# Reading an antibody interface on an ArsR/SmtB transcription factor

The target is an ArsR/SmtB family transcription factor from Lactobacillales, or possibly one domain of it. The binding site is mostly helical, with a few loop residues, and mixes acidic and polar side chains with hydrophobic ones.

Target sequence: MSQDNKLIDDDRLLQKVQKIFHILSNETRLRIILSLDEQEMNVRQLEEAVGLSQSAISHQLAILRECDLVNSEKIGKTRVYRLSDDHVRGMIDTLVIHSQEQDQQE

The binder is an antibody Fv, starting from: VH: QVQLKESGPGILQPSQTLSLTCSFSGFSSLVNFLGKSWIRQPSGKGLEWLAHINPIDDKYYNPSLKSRLKISKDTSNNQVFLKITSVDTADTATYYCVQSKVGYWGQGTSVTVSS VL: DIVLTQSPGSLAVSLGQRATISCRASESLRTEILDNLHWYQQKPGQPPKLLIYRASTRISGIPDRFSGSGSRTDFTLTINPVEADDVATYYCQQDYNRLETFGAGTKLEIK

A model of the two together, with the target as the first chain:
Amino acid sequence: MSQDNKLIDDDRLLQKVQKIFHILSNETRLRIILSLDEQEMNVRQLEEAVGLSQSAISHQLAILRECDLVNSEKIGKTRVYRLSDDHVRGMIDTLVIHSQEQDQQE
Amino acid sequence: QVQLKESGPGILQPSQTLSLTCSFSGFSSLVNFLGKSWIRQPSGKGLEWLAHINPIDDKYYNPSLKSRLKISKDTSNNQVFLKITSVDTADTATYYCVQSKVGYWGQGTSVTVSS
Amino acid sequence: DIVLTQSPGSLAVSLGQRATISCRASESLRTEILDNLHWYQQKPGQPPKLLIYRASTRISGIPDRFSGSGSRTDFTLTINPVEADDVATYYCQQDYNRLETFGAGTKLEIK
Repeated sequence: MSQDNKLIDDDRLLQKVQKIFHILSNETRLRIILSLDEQEMNVRQLEEAVGLSQSAISHQLAILRECDLVNSEKIGKTRVYRLSDDHVRGMIDTLVIHSQEQDQQE
Repeated sequence: QVQLKESGPGILQPSQTLSLTCSFSGFSSLVNFLGKSWIRQPSGKGLEWLAHINPIDDKYYNPSLKSRLKISKDTSNNQVFLKITSVDTADTATYYCVQSKVGYWGQGTSVTVSS
Repeated sequence: DIVLTQSPGSLAVSLGQRATISCRASESLRTEILDNLHWYQQKPGQPPKLLIYRASTRISGIPDRFSGSGSRTDFTLTINPVEADDVATYYCQQDYNRLETFGAGTKLEIK
């Protein structure tokens, strides 16, 4: 064992971080994320907020869940979605705030 | 330029309904999407949150004023509205339209309820 | 309703000295790791201006002499050193739940 397993984990971490940025570069997924930042929502509420079909919203939610940006809980017959944790919420809010500061400085 | 602009009647008499309009422009499509709030401030006094409306048209109201408040939006024209029924002199204040997540406040519109 | 109690109601501080403003919440404002307490500055005739986001994060363009600290129920805004431009009323505000509230404000004056 000539090398520490941490070097392998570093490469995987870079790939995970890169994937998150790629996922967030999509406008529809950003709108879903921003909606969930306001409150927890089911798919019907998200289709209303984003203005897309239920199947399109469900597809985007699956992508976001795979990257651990959102999670869900079944409450009765309805599946309710939320941002996965405060790390995700903090990251998104910081990016939005930073982007608006640049607009104001123009 | 990013801008939130409030408009209202300026002066009302007691028992009338106060109608306020917030128009926003210059925001990115993301910020236009975010919910908006109304906050008021009587002259020389503190800030009082009134209402919030989110992208799915869910509405939240200050519990002490809830029976008199109605918030709504017109997404196609980038506008949010607030109505306050049965006004009295205690409703005299500057009214602000606010996007709280990014800390954007309009300049405010002054409303006086004169007896 | 979450009540935010600011103290003092007003204070006068000499130029170059430290000002300390307290905000206490009636219940914890912490979600998992984020304290949902914000600080605003309001100068006469102007709308409030966001200074500190989530207890301790300074907004871009805000001088580093402004700092926020605290967690859960007890929060502090510190201005050090105080400059003439800092004459204003300072508010804490919470958005932990959907029913936002403000502290009553603290007026800062130069003595």

All structures and binding effects here are computed, and none has been tested experimentally. H: and L: mark the binder's heavy and light chains, each numbered sequentially; unprefixed residues belong to the target. Each variant is built on the running best, initially the starting design.

## 1. H:Phe27 to Val

H:Phe27, in CDR-H1, has no steady target contact. Does the Val variant bind more tightly or more loosely than the running best?

Prediction: Neither; it binds about as well. Val also makes no steady contact, which probably explains the tolerance. The running best stands.

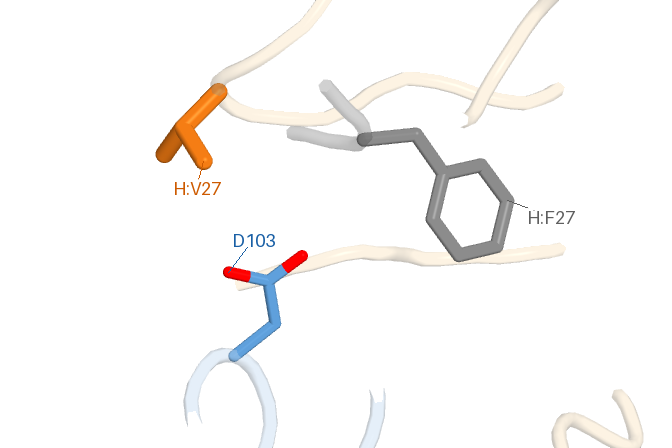
H:Phe27 to Val near Asp103, with the old binder laid onto the new pose, the old side chain gray, the new one orange and target residues blue. In every panel, a dashed line is a polar contact in that particular model; the text counts only contacts that most of the models share.

## 2. H:Ile56 to Val

H:Ile56, in CDR-H2, rests against Met41, Gln45 and Ala49. Would Val strengthen the grip?

Prediction: No, binding stays roughly where it was. Val reaches the same three residues, so the extra carbon of Ile seems dispensable. Ile stays.

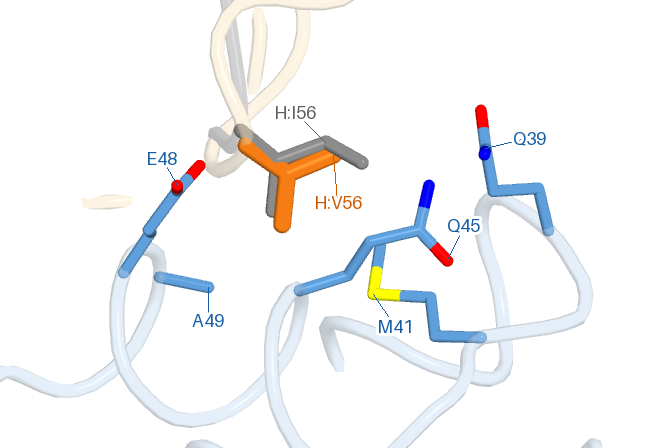
H:Ile56 to Val with Met41, Gln45 and Ala49.

## 3. L:Arg54 to Gln

L:Arg54, in CDR-L2, forms a salt bridge with Asp93 but lies near the positive Arg89. With Gln, is binding stronger or weaker?

Prediction: About equal. Gln only grazes Arg89, Gly90 and Asp93. Losing an attraction and a repulsion together may cancel out. Arg stays.

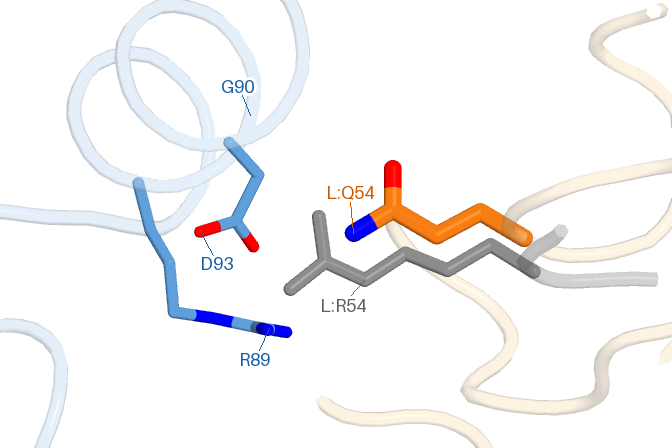
L:Arg54 to Gln with Arg89, Gly90 and Asp93.

## 4. L:Ile59 to Arg

L:Ile59, in CDR-L2, just brushes Ile97 and Glu101. Does the Arg variant bind more tightly or more loosely?

Prediction: More tightly. Arg forms a salt bridge with Glu101 and hydrogen bonds to Gln100 and Gln104. Its reach and charge appear to suit this polar patch, outweighing some lost contacts with Asp93. This becomes the running best.

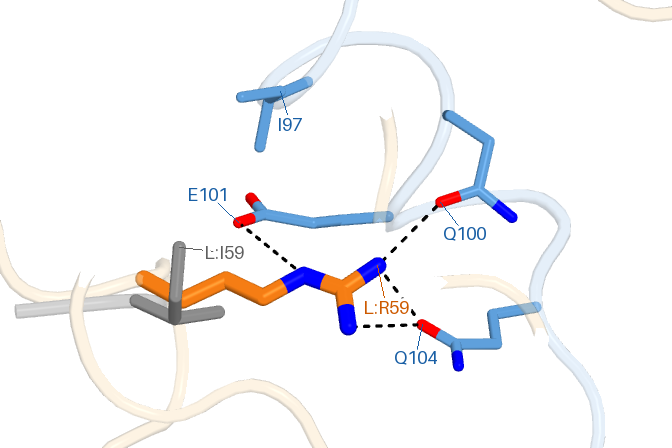
L:Ile59 to Arg with Ile97, Gln100, Glu101 and Gln104.

## 5. H:Pro55 to Ala

H:Pro55, in CDR-H2, leans on Glu38. Would Ala tighten the hold?

Prediction: No, it stays much the same. Ala makes only glancing contact with Glu38 and Ala49, suggesting that the proline ring contributes little that is essential. The mutation is not kept.

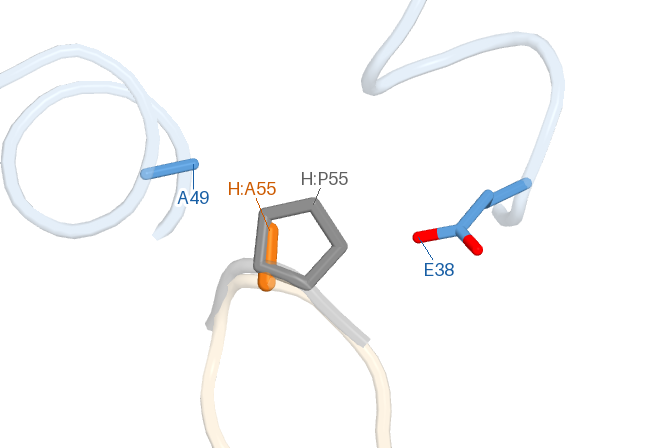
H:Pro55 to Ala with Glu38 and Ala49.

## 6. L:Arg98 to Gly

L:Arg98, in CDR-L3, lies against Gln39. Is binding stronger or weaker with Gly?

Prediction: Weaker. Gly has no steady target contact. The lost packing, and perhaps a more flexible loop, could account for the drop. Arg stays.

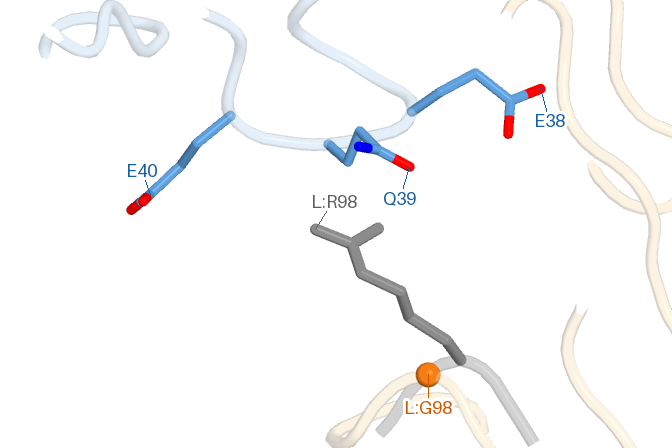
L:Arg98 to Gly with Glu38, Gln39 and Glu40.

## 7. L:Glu32 to Gly

L:Glu32, in CDR-L1, packs against Asp85 and Asp86. It hydrogen bonds to Asp86 through its own backbone and also to that residue's backbone, though their negative charges sit close. Does the Gly variant bind more tightly or more loosely?

Prediction: Far more loosely. No reliable bound arrangement emerges, so the new contacts are unknown. Gly may unsettle a loop whose shape matters more than the charge repulsion. Glu stays.

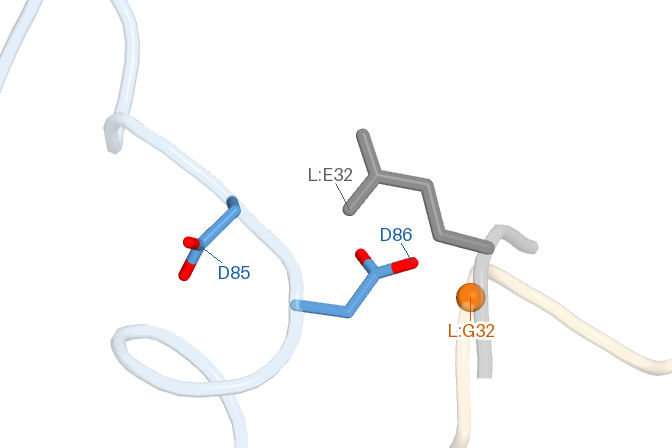
L:Glu32 to Gly with Asp85 and Asp86.

## 8. H:Val102 to Tyr

H:Val102, in CDR-H3, sits against Val96, Ile97 and Gln100. Would Tyr strengthen the grip?

Prediction: No, binding is roughly unchanged. Tyr meets the same residues, while contacts elsewhere are both gained and lost. The site seems to accommodate a ring without rewarding it. Val stays.

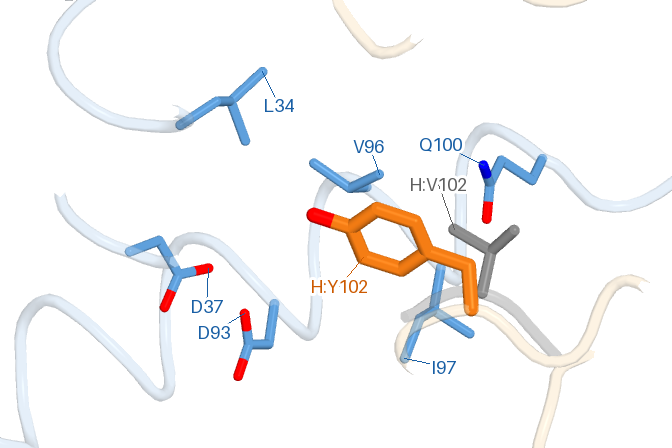
H:Val102 to Tyr with Val96, Ile97 and Gln100.

## 9. H:Val31 to Ile, H:Phe33 to Val and H:Asp58 to Thr

In CDR-H1, H:Val31 grazes Gln100, and H:Phe33 covers Arg31, Leu34, Ser35 and Ala49. In CDR-H2, H:Asp58 hydrogen bonds to Gln39. With all three mutations, is binding stronger or weaker?

Prediction: Much stronger. H:Ile31 brushes Val96, H:Val33 retains Arg31 and Leu34, and H:Thr58 adds packing to its Gln39 bond. Nearby, H:Ser29 and H:Leu30 engage Arg31, and H:Leu34 reaches Glu38, although H:Tyr60 loses its bond to Gln39.

A smaller side chain may let CDR-H1 settle, and removing a negative charge may suit this acidic surface, but no single mutation can be credited. All three enter the running best.

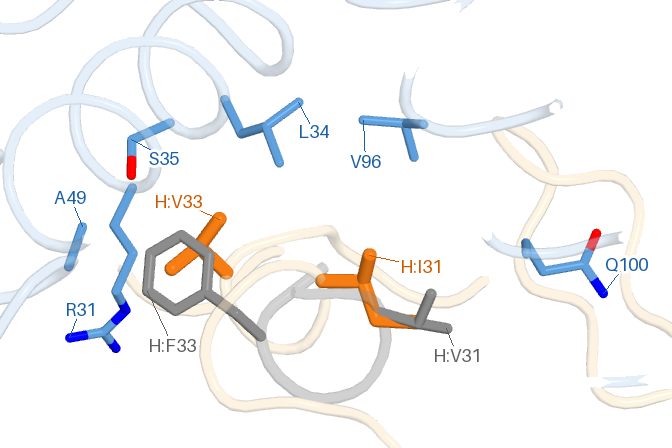
H:Phe33 to Val and H:Val31 to Ile with Arg31, Leu34, Ser35, Ala49, Val96 and Gln100.

## 10. H:Asn32 to Tyr

H:Asn32, in CDR-H1, makes no lasting target contact. Does the Tyr variant bind more tightly or more loosely?

Prediction: More loosely. Tyr finds no steady partner either, but H:Ser29 loses hydrogen bonds to Glu27 and Arg31, and H:Leu34 leaves Glu38. The cost is probably indirect, through loop shape. Asn stays.

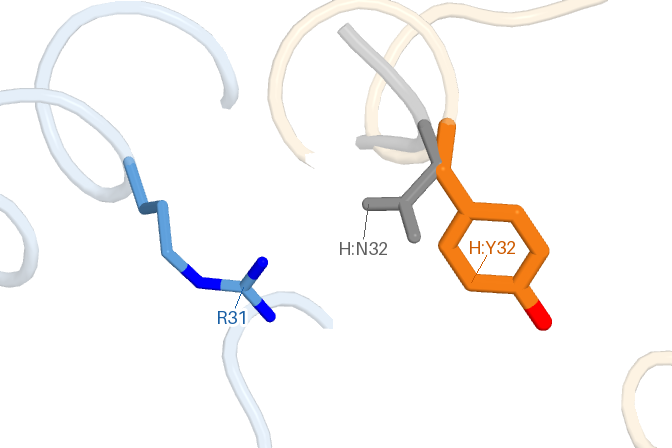
H:Asn32 to Tyr near Arg31.

## 11. L:Tyr53 to Glu

The framework residue L:Tyr53 now rests on Ile97. Would Glu improve the hold?

Prediction: No, it weakens it. Glu scarcely reaches Ile97, and L:Ser60 loses a hydrogen bond to Glu101. A carboxylate is probably a poor substitute for a ring against this hydrophobic residue. Tyr stays.

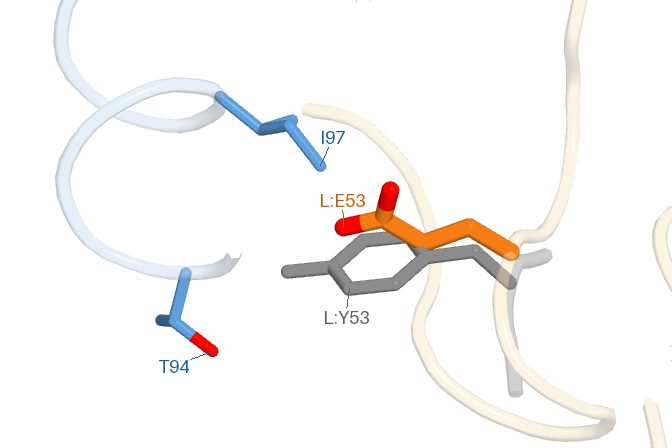
L:Tyr53 to Glu with Thr94 and Ile97.

## 12. H:Leu30 to Phe

H:Leu30, in CDR-H1, nestles against the target's Leu30, Arg31 and Leu34. Is binding stronger or weaker with Phe?

Prediction: Weaker. Phe touches the same residues, so its own contacts do not explain the result. H:Val33 loses contact with Arg31, hinting that the ring displaces its neighbours. Leu stays.

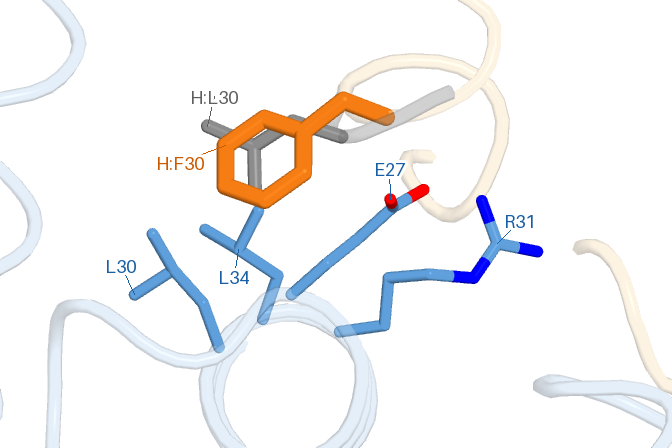
H:Leu30 to Phe with the target's Glu27, Leu30, Arg31 and Leu34.

## 13. H:Pro55 to Val

In the running best, H:Pro55 only skims Glu48. Does the Val variant bind more tightly or more loosely?

Prediction: More tightly. Val packs against Ser35, Glu38 and Ala49, and its backbone hydrogen bonds to Glu38. Unlike Pro, it has an amide hydrogen to donate. So does Ala, which brought no gain in an earlier background, so the branched side chain probably matters too. This becomes the running best.

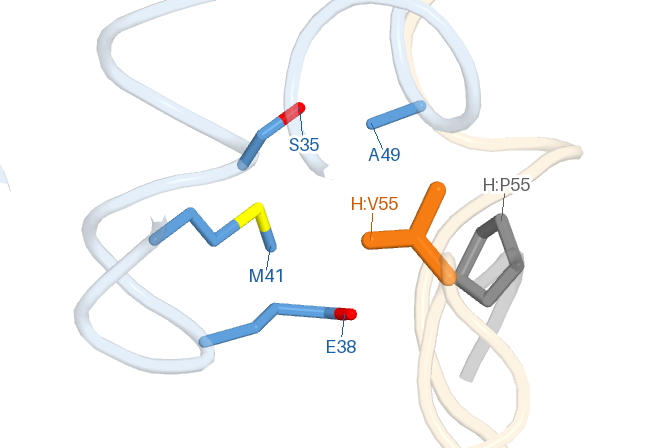
H:Pro55 to Val with Ser35, Glu38, Met41 and Ala49.

## 14. L:Ile33 to Asn

L:Ile33, in CDR-L1, lies against Asp86 and His87, and its backbone hydrogen bonds to Asp86. Would Asn strengthen the grip?

Prediction: No, it weakens the grip. Asn touches both residues and gains a hydrogen bond to His87, but the backbone bond to Asp86 disappears. The new bond apparently cannot replace that anchor and the nonpolar surface of Ile. Ile stays.

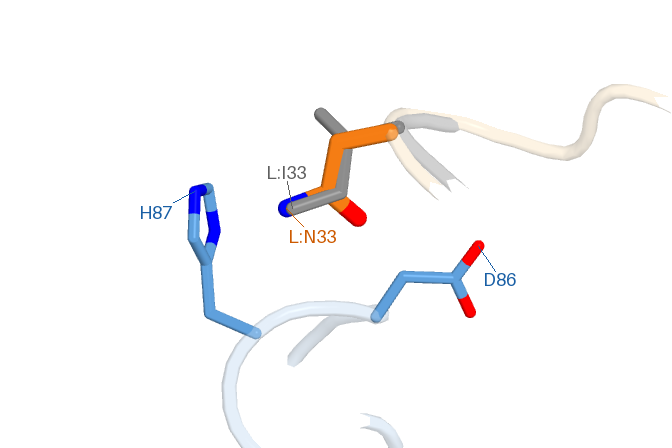
L:Ile33 to Asn with Asp86 and His87.

## 15. H:Thr58 to Ser, H:Tyr104 to Phe and L:Thr31 to Val

H:Thr58 hydrogen bonds to Gln39, H:Tyr104 in CDR-H3 now has no steady contact, and L:Thr31 in CDR-L1 hydrogen bonds to Asp86 and Arg89. With all three mutations, is binding stronger or weaker?

Prediction: Weaker. H:Ser58 keeps its bond and H:Phe104 meets Gln104, but L:Val31, lacking a hydroxyl, loses both hydrogen bonds. That loss is a plausible cause, though no variant isolates it. None of the three is kept.

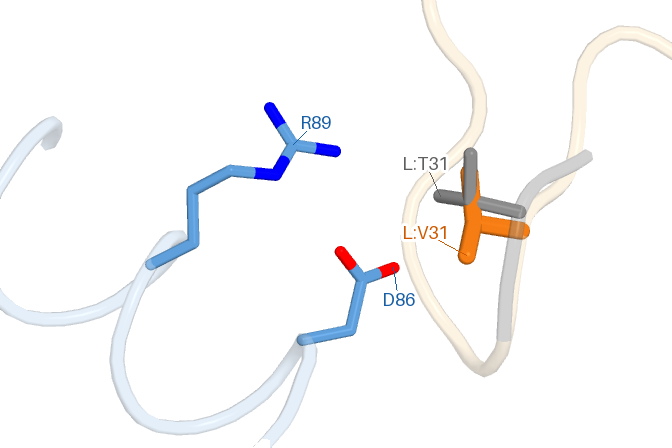
L:Thr31 to Val with Asp86 and Arg89.

## What this target wants from a binder

The overall best is variant 13, which carries L:Ile59 to Arg, H:Val31 to Ile, H:Phe33 to Val, H:Asp58 to Thr and H:Pro55 to Val. Its interface is modelled confidently, and it is predicted to bind far better than the starting design.

Final sequence: VH: QVQLKESGPGILQPSQTLSLTCSFSGFSSLINVLGKSWIRQPSGKGLEWLAHINVIDTKYYNPSLKSRLKISKDTSNNQVFLKITSVDTADTATYYCVQSKVGYWGQGTSVTVSS VL: DIVLTQSPGSLAVSLGQRATISCRASESLRTEILDNLHWYQQKPGQPPKLLIYRASTRRSGIPDRFSGSGSRTDFTLTINPVEADDVATYYCQQDYNRLETFGAGTKLEIK

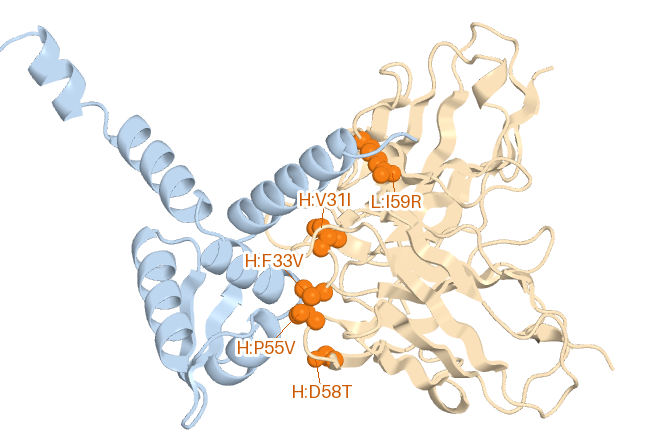
The whole final complex, with the target pale blue, the binder pale orange and side chains that differ from the start as orange spheres.

Around Arg31, Leu34, Glu38 and Ala49, the predictions favor moderately sized aliphatic residues: Leu at H:30, Val at H:55, and Ile or Val at H:56. Val at H:33 and Thr at H:58 are supported only as part of a group with Ile at H:31. Gln39 takes hydrogen bonds from H:Asn54 and H:Thr58.

At Asp86, they favor preserving L:Thr31 through L:Leu34, with the hydroxyl at L:31 and the backbone hydrogen bonds that follow it. Along the helix from Asp93 to Glu101, they favor Tyr at L:53 against Ile97 and Arg at L:59 beside Glu101. H:Lys101 bridges Asp37 and Asp93 in the models, but is never varied.

The predictions argue against Gly at L:32 or L:98, Glu at L:53, Asn at L:33, Phe at H:30 and Tyr at H:32. Extra bulk or a new hydrogen bond appears to be of little use if it disturbs the loop contacts already in place.